# Substitutions in a nanobody against CyaY

The target is the iron-sulfur cluster assembly protein CyaY from Gammaproteobacteria.

Target sequence: MNEAEFLAEAEATLLALEDAIDECEGALDFESSSGILTIDCEDTDTQVIVSRQLAMQQIWVAAKSGGFHCQWDDGQWRCTTTGESLHELLNRVLTEQSDGPITL

Starting nanobody, numbered sequentially along the chain: EVQLVESGGGLVQAGGSLRLSCAASGSDVSIDHVGWYRQAPGKQRVVVASIFNDGEIYYSNSVKGRFTISRDNAKNTVYLQMNSLKPEDTAVYYCWLFSSRARSYWGQGTQVTVSS

Co-folded model of the target and the binder:
């Protein structure tokens, strides 16, 4: 994947996450700036951070349980240490930081 | 709550060095992940260096070999040693941290200007 393809895929991914978070009104809120998506978990007053990292061609996730690196792998973002897709990872960490299950 | 204060910026000639400091103050804060970001005029804010919660260190390719990130947990302070500075390193440098309470914080930024 070249840099332009990475940027296009990463930006599309962040925008799709923003749309999905909007469907979780009351549980999640977000702010987005400069390729950094800050997700507020209202129930626990905690955050999950999703950021694009061009130099590594990764999406990084910071959550209460730890930091995660997702790499583009055959049509999706996949966590390099856990093997989860980005969606699986986010659903897990957001659920851990909420009073109920979160599905984006 | 938590405040981040960057210091150590300024004007320096190409080839020179600067050491940035980022002091975290406030309630009992355990730091999980820290980083330095920079934003040049008209550009997006980008990561320069970070220390992950497992101790792994990342550097962007543009600074690798010239910059060193470090932390002093006793002082709740993060450092960026910047050597062999170039005009393209000119930017506002921001400190960022993610705490063990799963809250993120940004500093207000410190200007670094490298003259040719």
């Amino acid at each position: 994947m070249n840099e332009a393809e990475f940027l296009a895929e990463a930006e599309a991914t962040l925008l799709a996450l923003e749309d999905a978070i909007d469907e979780c009104e009351g549980a999640l809120d977000f702010e987005s700036s400069s390729g950094i998506l800050t997700i507020d978990c209202e129930d626990t007053d905690t955050q999950v951070i999703v950021s694009r990292q061009l130099a590594m061609q990764q999406i990084w996730v910071a959550a209460k349980s730890g930091g995660f690196h997702c790499q583009w792998d055959d049509g999706q973002w996949r966590c390099t240490t856990t093997g989860e897709s980005l969606h699986e990872l986010l659903n897990r960490v957001l659920t851990e930081q909420s009073d109920g299950p979160i599905t984006l | 709550e938590v405040q981040l204060v960057e210091s150590g910026g300024g004007l320096v000639q190409a080839g020179g060095s600067l050491r940035l400091s980022c002091a975290a103050s406030g309630s009992d804060v355990s730091i999980d992940h820290v980083g330095w970001y920079r934003q040049a005029p008209g550009k997006q804010r980008v990561v320069v260096a970070s220390i992950f919660n497992d101790g792994e260190i990342y550097y962007s390719n543009s600074v690798k070999g010239r910059f060193t990130i470090s932390r002093d947990n006793a002082k709740n302070t993060v450092y960026l040693q910047m050597n062999s500075l170039k005009p393209e390193d000119t930017a506002v440098y921001y400190c960022w941290l993610f705490s063990s309470r799963a809250r993120s914080y940004w500093g207000q930024g410190t200007q670094v200007t490298v003259s040719s």

All structures and effects on binding described here are computed, not measured.

## F98V + A102M

What happens when the binder's CDR3 takes F98V + A102M?

Result: The pair is predicted to be very damaging. Phe98 packs against target Gln47, Ile49, Ala62 and Ala63, whereas valine reaches only Ile49. Met102 keeps the backbone hydrogen bond with target Gln47 and picks up both alanines, but loses Thr46. Neither substitution can be blamed alone.

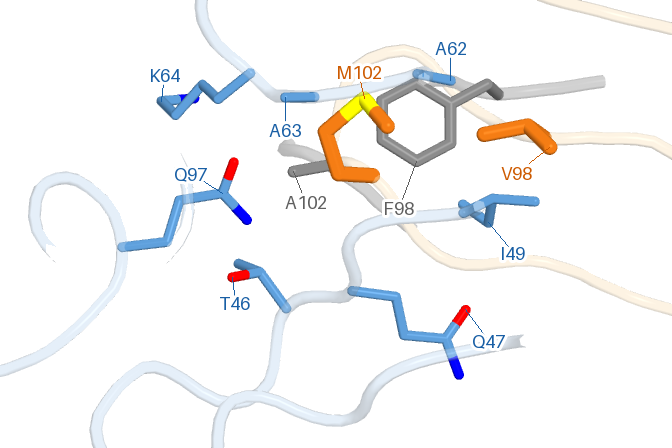
F98V + A102M near target Gln47, Ile49 and Lys64, with old side chains gray, new ones orange and target residues blue. In every panel, a dashed line is a polar contact in that particular model; the text follows the consensus of the predictions, so the two can differ.

## Y58L + F98L

How does Y58L + F98L, in CDR2 and CDR3, compare with the start?

Result: It scores far below. The aromatic rings that met target Trp60 and the patch around Ile49 are both gone, and the model cannot place this binder reliably.

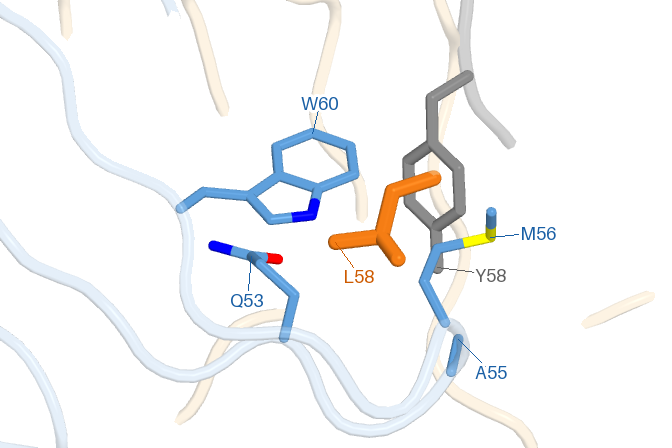
Y58L beside target Met56 and Trp60.

## A102I

What does A102I do in CDR3?

Result: It is predicted to diminish binding sharply. Like alanine, isoleucine touches target Thr46 and Lys64 and bonds to the Gln47 backbone, so the contacts do not explain the drop. A bulky hydrophobic group may suit these polar neighbours poorly.

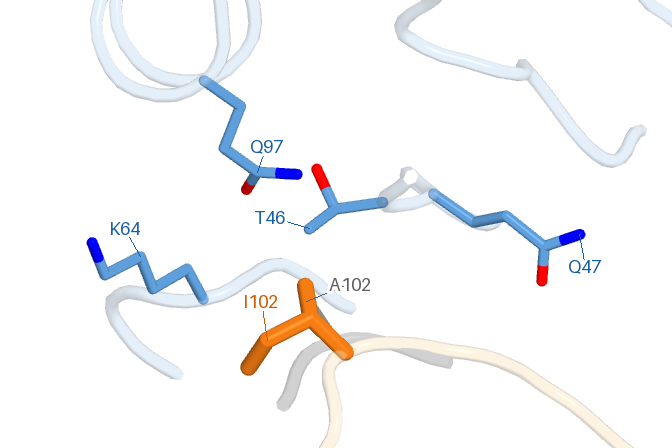
A102I near target Thr46, Gln47 and Lys64.

## A102G

How does A102G fare at the same position?

Result: It is inferior by the score. The backbone bond with target Gln47 survives, but packing against Thr46 and Lys64 disappears with the methyl group. Glycine may also make the loop more flexible.

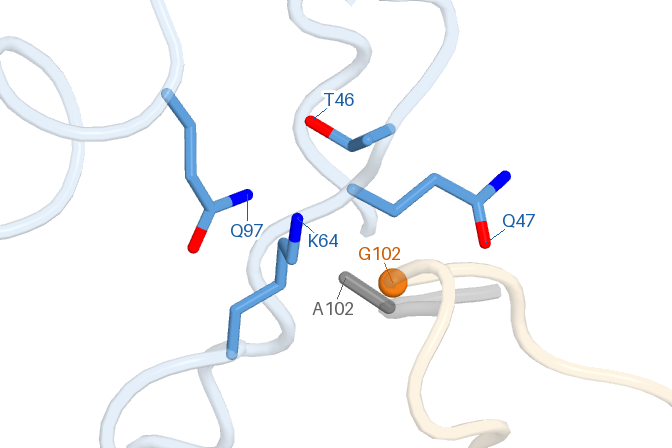
A102G near target Thr46, Gln47 and Lys64.

## Y58V + W96L

What follows from Y58V in CDR2 with W96L in CDR3?

Result: The combination is predicted to be harmful. Position 58 moves from target Trp60 to Met56, and binder His33 now meets Trp60. Leu96 makes no lasting contact where tryptophan covered target Ile49. That lost cover is a plausible cause, though this design does not isolate it.

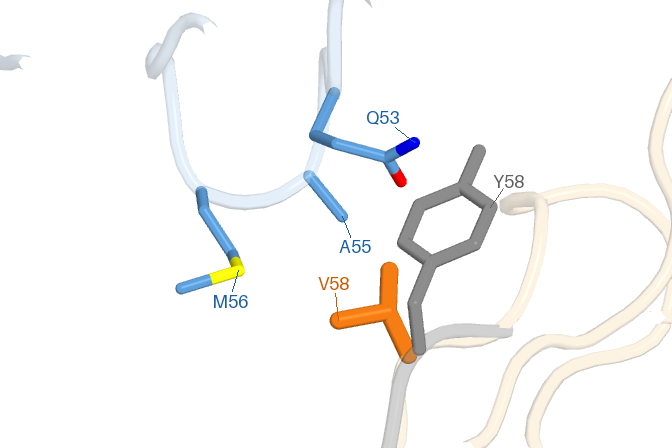
Y58V near target Gln53 and Met56, with the old binder laid onto the new pose.

## S50A + N53Y

What is the effect of S50A + N53Y in CDR2?

Result: The design scores below the start. Ala50 loses serine's faint touch on target Trp60, while Tyr53 grazes Lys64 and Ser65 instead of Gly66 and Gly67. Binder His33 and Arg45 gain hydrogen bonds, but Phe98 leaves target Ala62 and Ser104 loses a bond to Gln47. The shift may cost CDR3 more than it gains elsewhere.

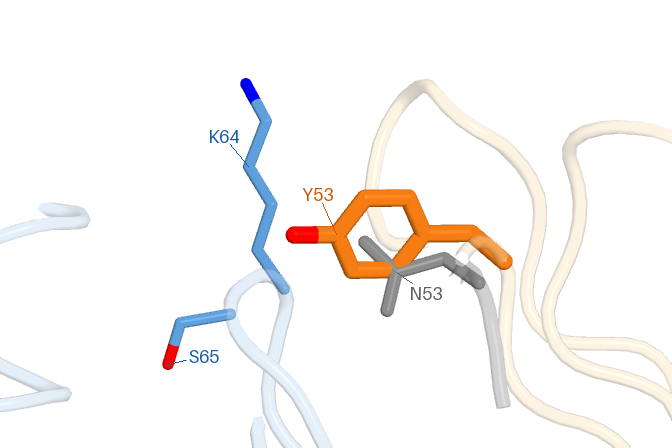
N53Y near target Lys64 and Ser65, with the old binder laid onto the new pose.

## Y58A

How does Y58A perform in CDR2?

Result: It is predicted to boost binding and becomes the running best. Tyrosine lay against target Trp60, while alanine sits against Met56. Removing the ring may let this face of the nanobody settle more comfortably on the target.

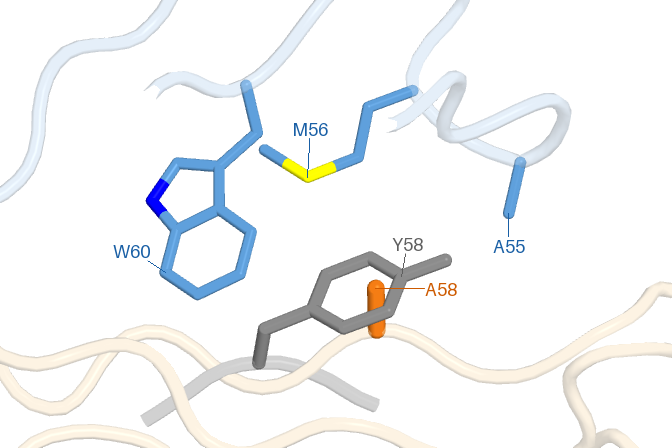
Y58A beside target Ala55, Met56 and Trp60.

## H33L

What does H33L in CDR1 do to the Ala58 design?

Result: It scores below the running best. Both histidine and leucine contact target Trp60, so no lost partner accounts for this. A flat ring may match the tryptophan better than a branched chain does.

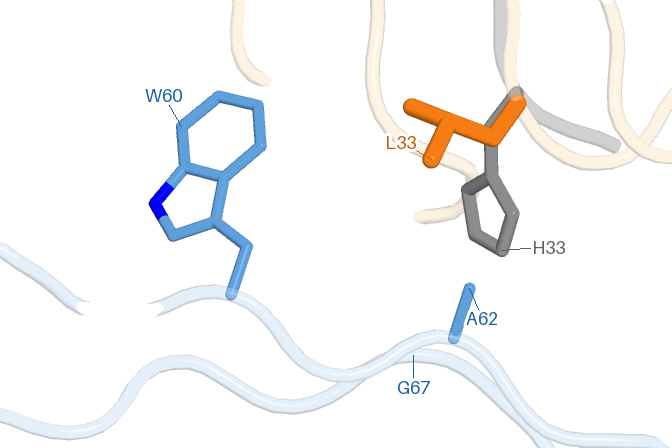
H33L near target Trp60, Ala62 and Gly67.

## W96V

How does CDR3 respond to W96V?

Result: The substitution is predicted to be severely damaging, and no dependable binding pose emerges. Valine is probably too short to replace tryptophan's broad hydrophobic surface over target Ile49, in keeping with the contact lost by Leu96.

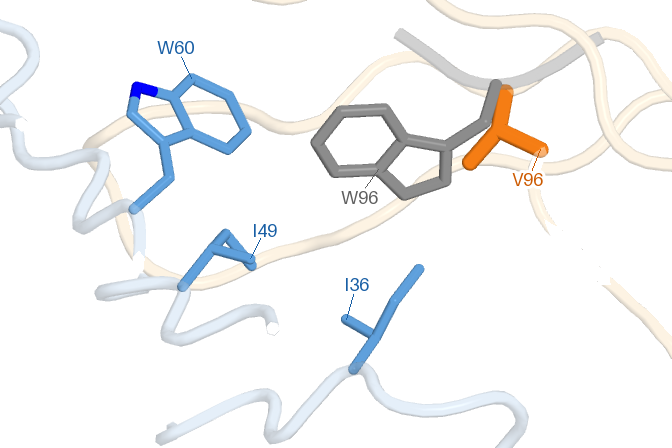
W96V near target Ile36 and Ile49, with the variant laid onto the earlier design's pose.

## N53S + S99T

What comes of N53S in CDR2 together with S99T in CDR3?

Result: The pair is predicted to be advantageous, and both join Ala58 in the running best. Ser53 lightly touches target Trp60 and Gly67, where asparagine brushed Gly66 and Gly67. Neither residue at 99 holds a stable contact, and binder Phe98 loses its packing on target Gln47. These changes do not explain the gain or show which substitution supplies it.

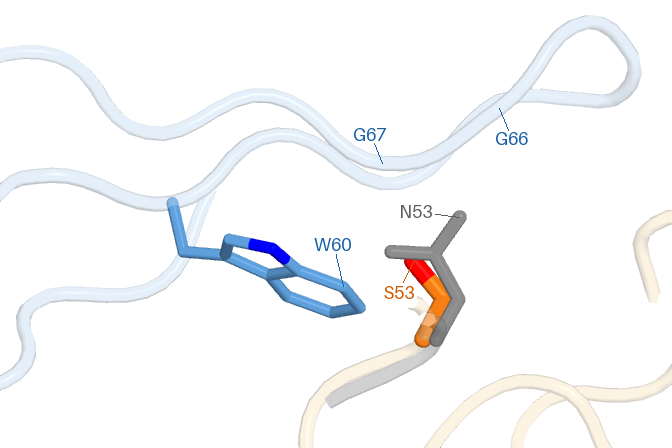
N53S near target Trp60, Gly66 and Gly67.

## A58L

What happens with A58L in CDR2?

Result: It scores far below the running best. Leucine reaches target Gln53 and Trp60 as well as Met56, but binder Phe52 loses Gln53 and Met56. The larger side chain seems to compete with its neighbour, so extra contacts at one position need not improve the whole interface.

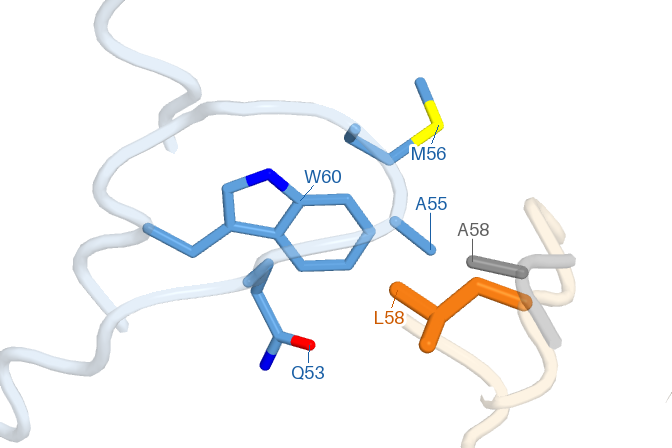
A58L among target Gln53, Met56 and Trp60.

## H33F

How does H33F fare in CDR1?

Result: It is superior by the score and is carried into the running best. Phenylalanine keeps target Trp60 and adds Ser51. Binder Phe52 shifts from target Gln53 and Met56 to Gly67 and Phe68, and framework Arg45 gains a hydrogen bond to target Ser34. Given the leucine result, aromatic shape probably matters more here than hydrophobicity alone.

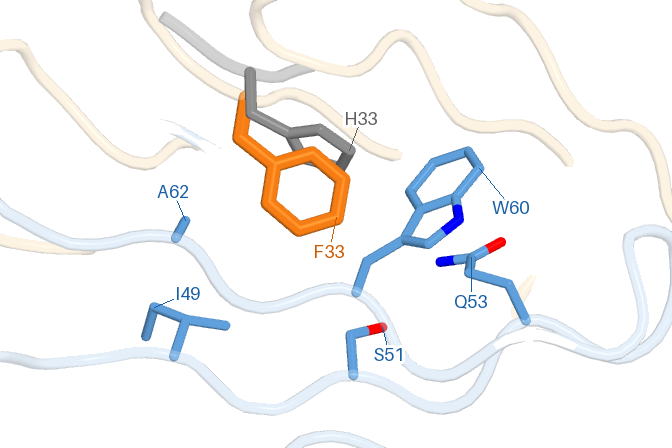
H33F near target Ile49, Ser51 and Trp60.

## S50Y

What does S50Y bring to CDR2?

Result: It is predicted to be very harmful. Tyrosine presses on target Gln53 and Trp60, which serine only skimmed. However, binder Phe33 trades target Ser51 for Gly67, and binder Tyr37 and Arg45 lose their packing and hydrogen bond, respectively, with Ser34. The added ring may push an already fitted surface out of place.

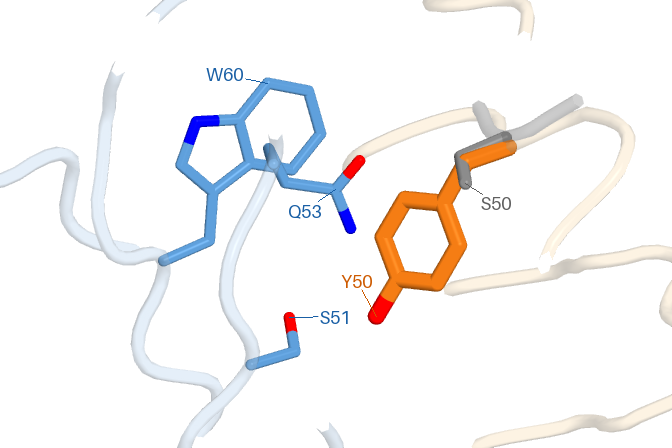
S50Y near target Ser51, Gln53 and Trp60.

## D54N

What is the effect of D54N in CDR2?

Result: It is predicted to diminish binding. Aspartate packs against target His69 and hydrogen bonds to it, while asparagine hardly reaches it. The two are similar in size, which suggests that the histidine prefers a negatively charged acceptor.

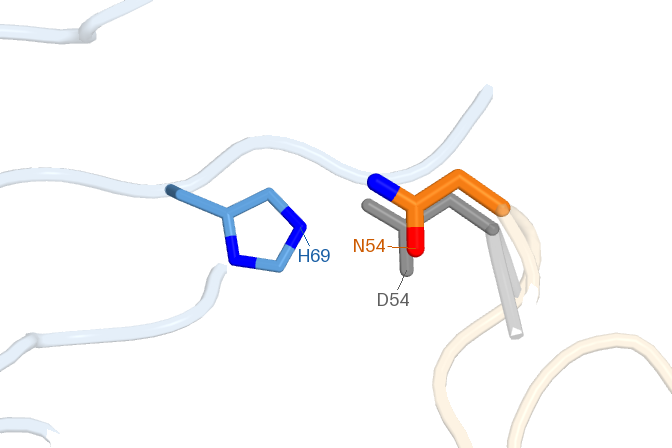
D54N beside target His69.

## R101T + A102D

How does R101T + A102D in CDR3 compare with the running best?

Result: The pair is predicted to be tolerated, scoring about the same, and is not carried forward. Position 101 only brushes target Thr46 either way. Asp102 keeps alanine's contacts and adds a salt bridge to target Lys64, while binder Arg103 gains Gln47 and Phe98 loses Ala63. The bridge may merely repay the cost of taking a charge out of water, or Thr101 may mask its benefit.

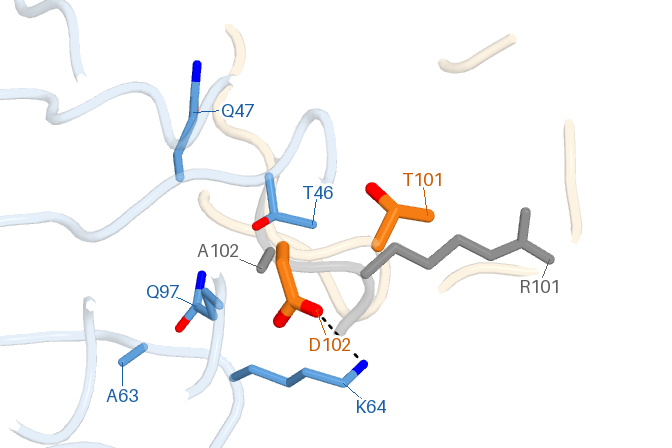
R101T + A102D near target Thr46, Gln47 and Lys64.

## S104F

What follows from S104F in CDR3?

Result: The design is far inferior by the score. The backbone bond to target Gln47 remains, but the bond from the serine hydroxyl is lost. Phe104 lands on target Ile49 as binder Trp96 leaves it, and binder Arg45 and Trp106 lose contacts with Ser34. The ring appears to displace useful packing while giving up a polar link.

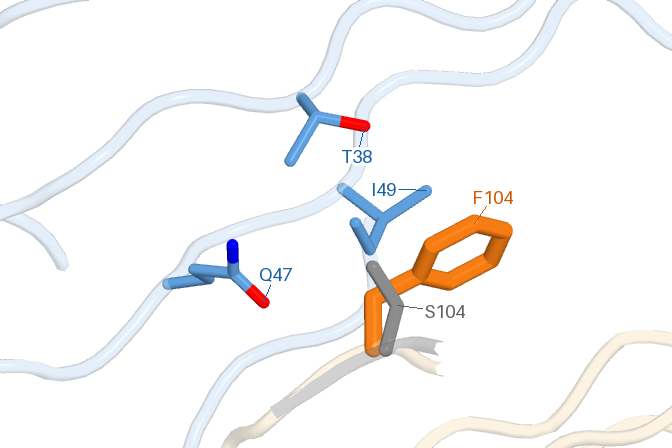
S104F near target Thr38, Gln47 and Ile49.

## R103G

What does R103G do in CDR3?

Result: It is predicted to be highly damaging, leaving the binder's placement uncertain. Arginine packs against target Asp45 and forms a salt bridge with it. Glycine can do neither, and may also loosen the backbone between residues 102 and 104, which both bond to target Gln47.

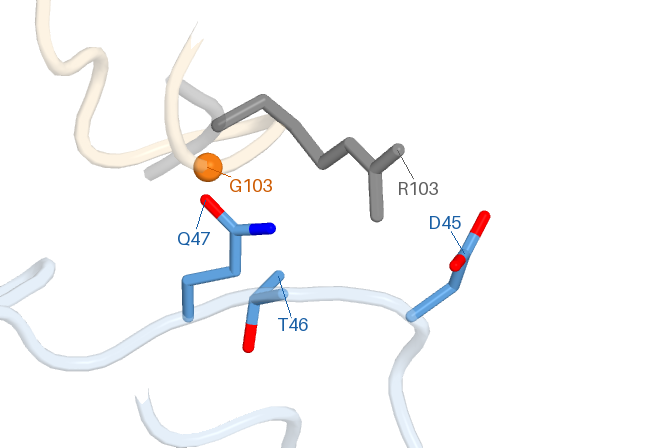
R103G near target Asp45, Thr46 and Gln47, with the variant laid onto the earlier design's pose.

## The final design

The best design carries H33F + N53S + Y58A + S99T. It scores far above the start, and its interface is predicted with confidence.

Final sequence: EVQLVESGGGLVQAGGSLRLSCAASGSDVSIDFVGWYRQAPGKQRVVVASIFSDGEIAYSNSVKGRFTISRDNAKNTVYLQMNSLKPEDTAVYYCWLFTSRARSYWGQGTQVTVSS

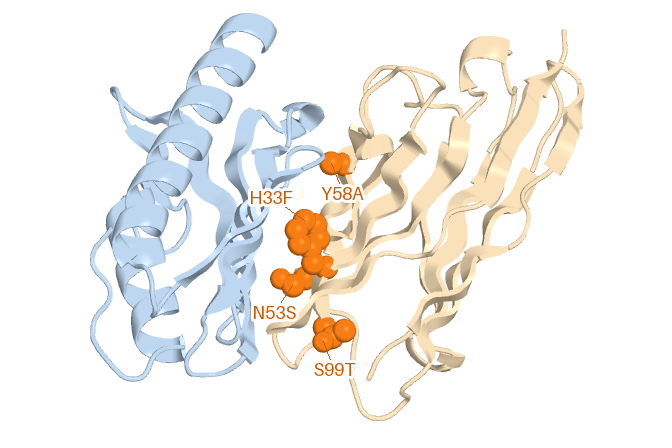
The final complex, with the target pale blue, the binder pale orange and side chains that differ from the start as orange spheres.

## What CyaY wants from a binder

The predictions favor aromatic cover over the target's strands. Binder Trp96 lies on Ile36 and Ile49, and Phe98 spans Gln47, Ile49, Ala62 and Ala63. Every design that shrinks either scores lower, although Phe98 is changed only in pairs. Target Trp60 is met by binder Phe52 and Phe33, with phenylalanine preferred to histidine or leucine at 33. Framework Tyr37, Arg45 and Trp106 add support around target Ser34, though they are never varied.

The favored polar partners are binder Arg103 for target Asp45, Ser104 for Gln47 and Asp54 for His69. Position 102 bonds to the Gln47 backbone and suits alanine, or aspartate when paired with Thr101, rather than glycine or isoleucine.

Small residues are favored beside the aromatic ones, with alanine at binder position 58 and serine at 50. Ser53 and Thr99 are supported only as a pair. The predictions argue against added bulk such as Tyr50, Leu58 or Phe104, each of which gains contacts while its neighbours lose theirs.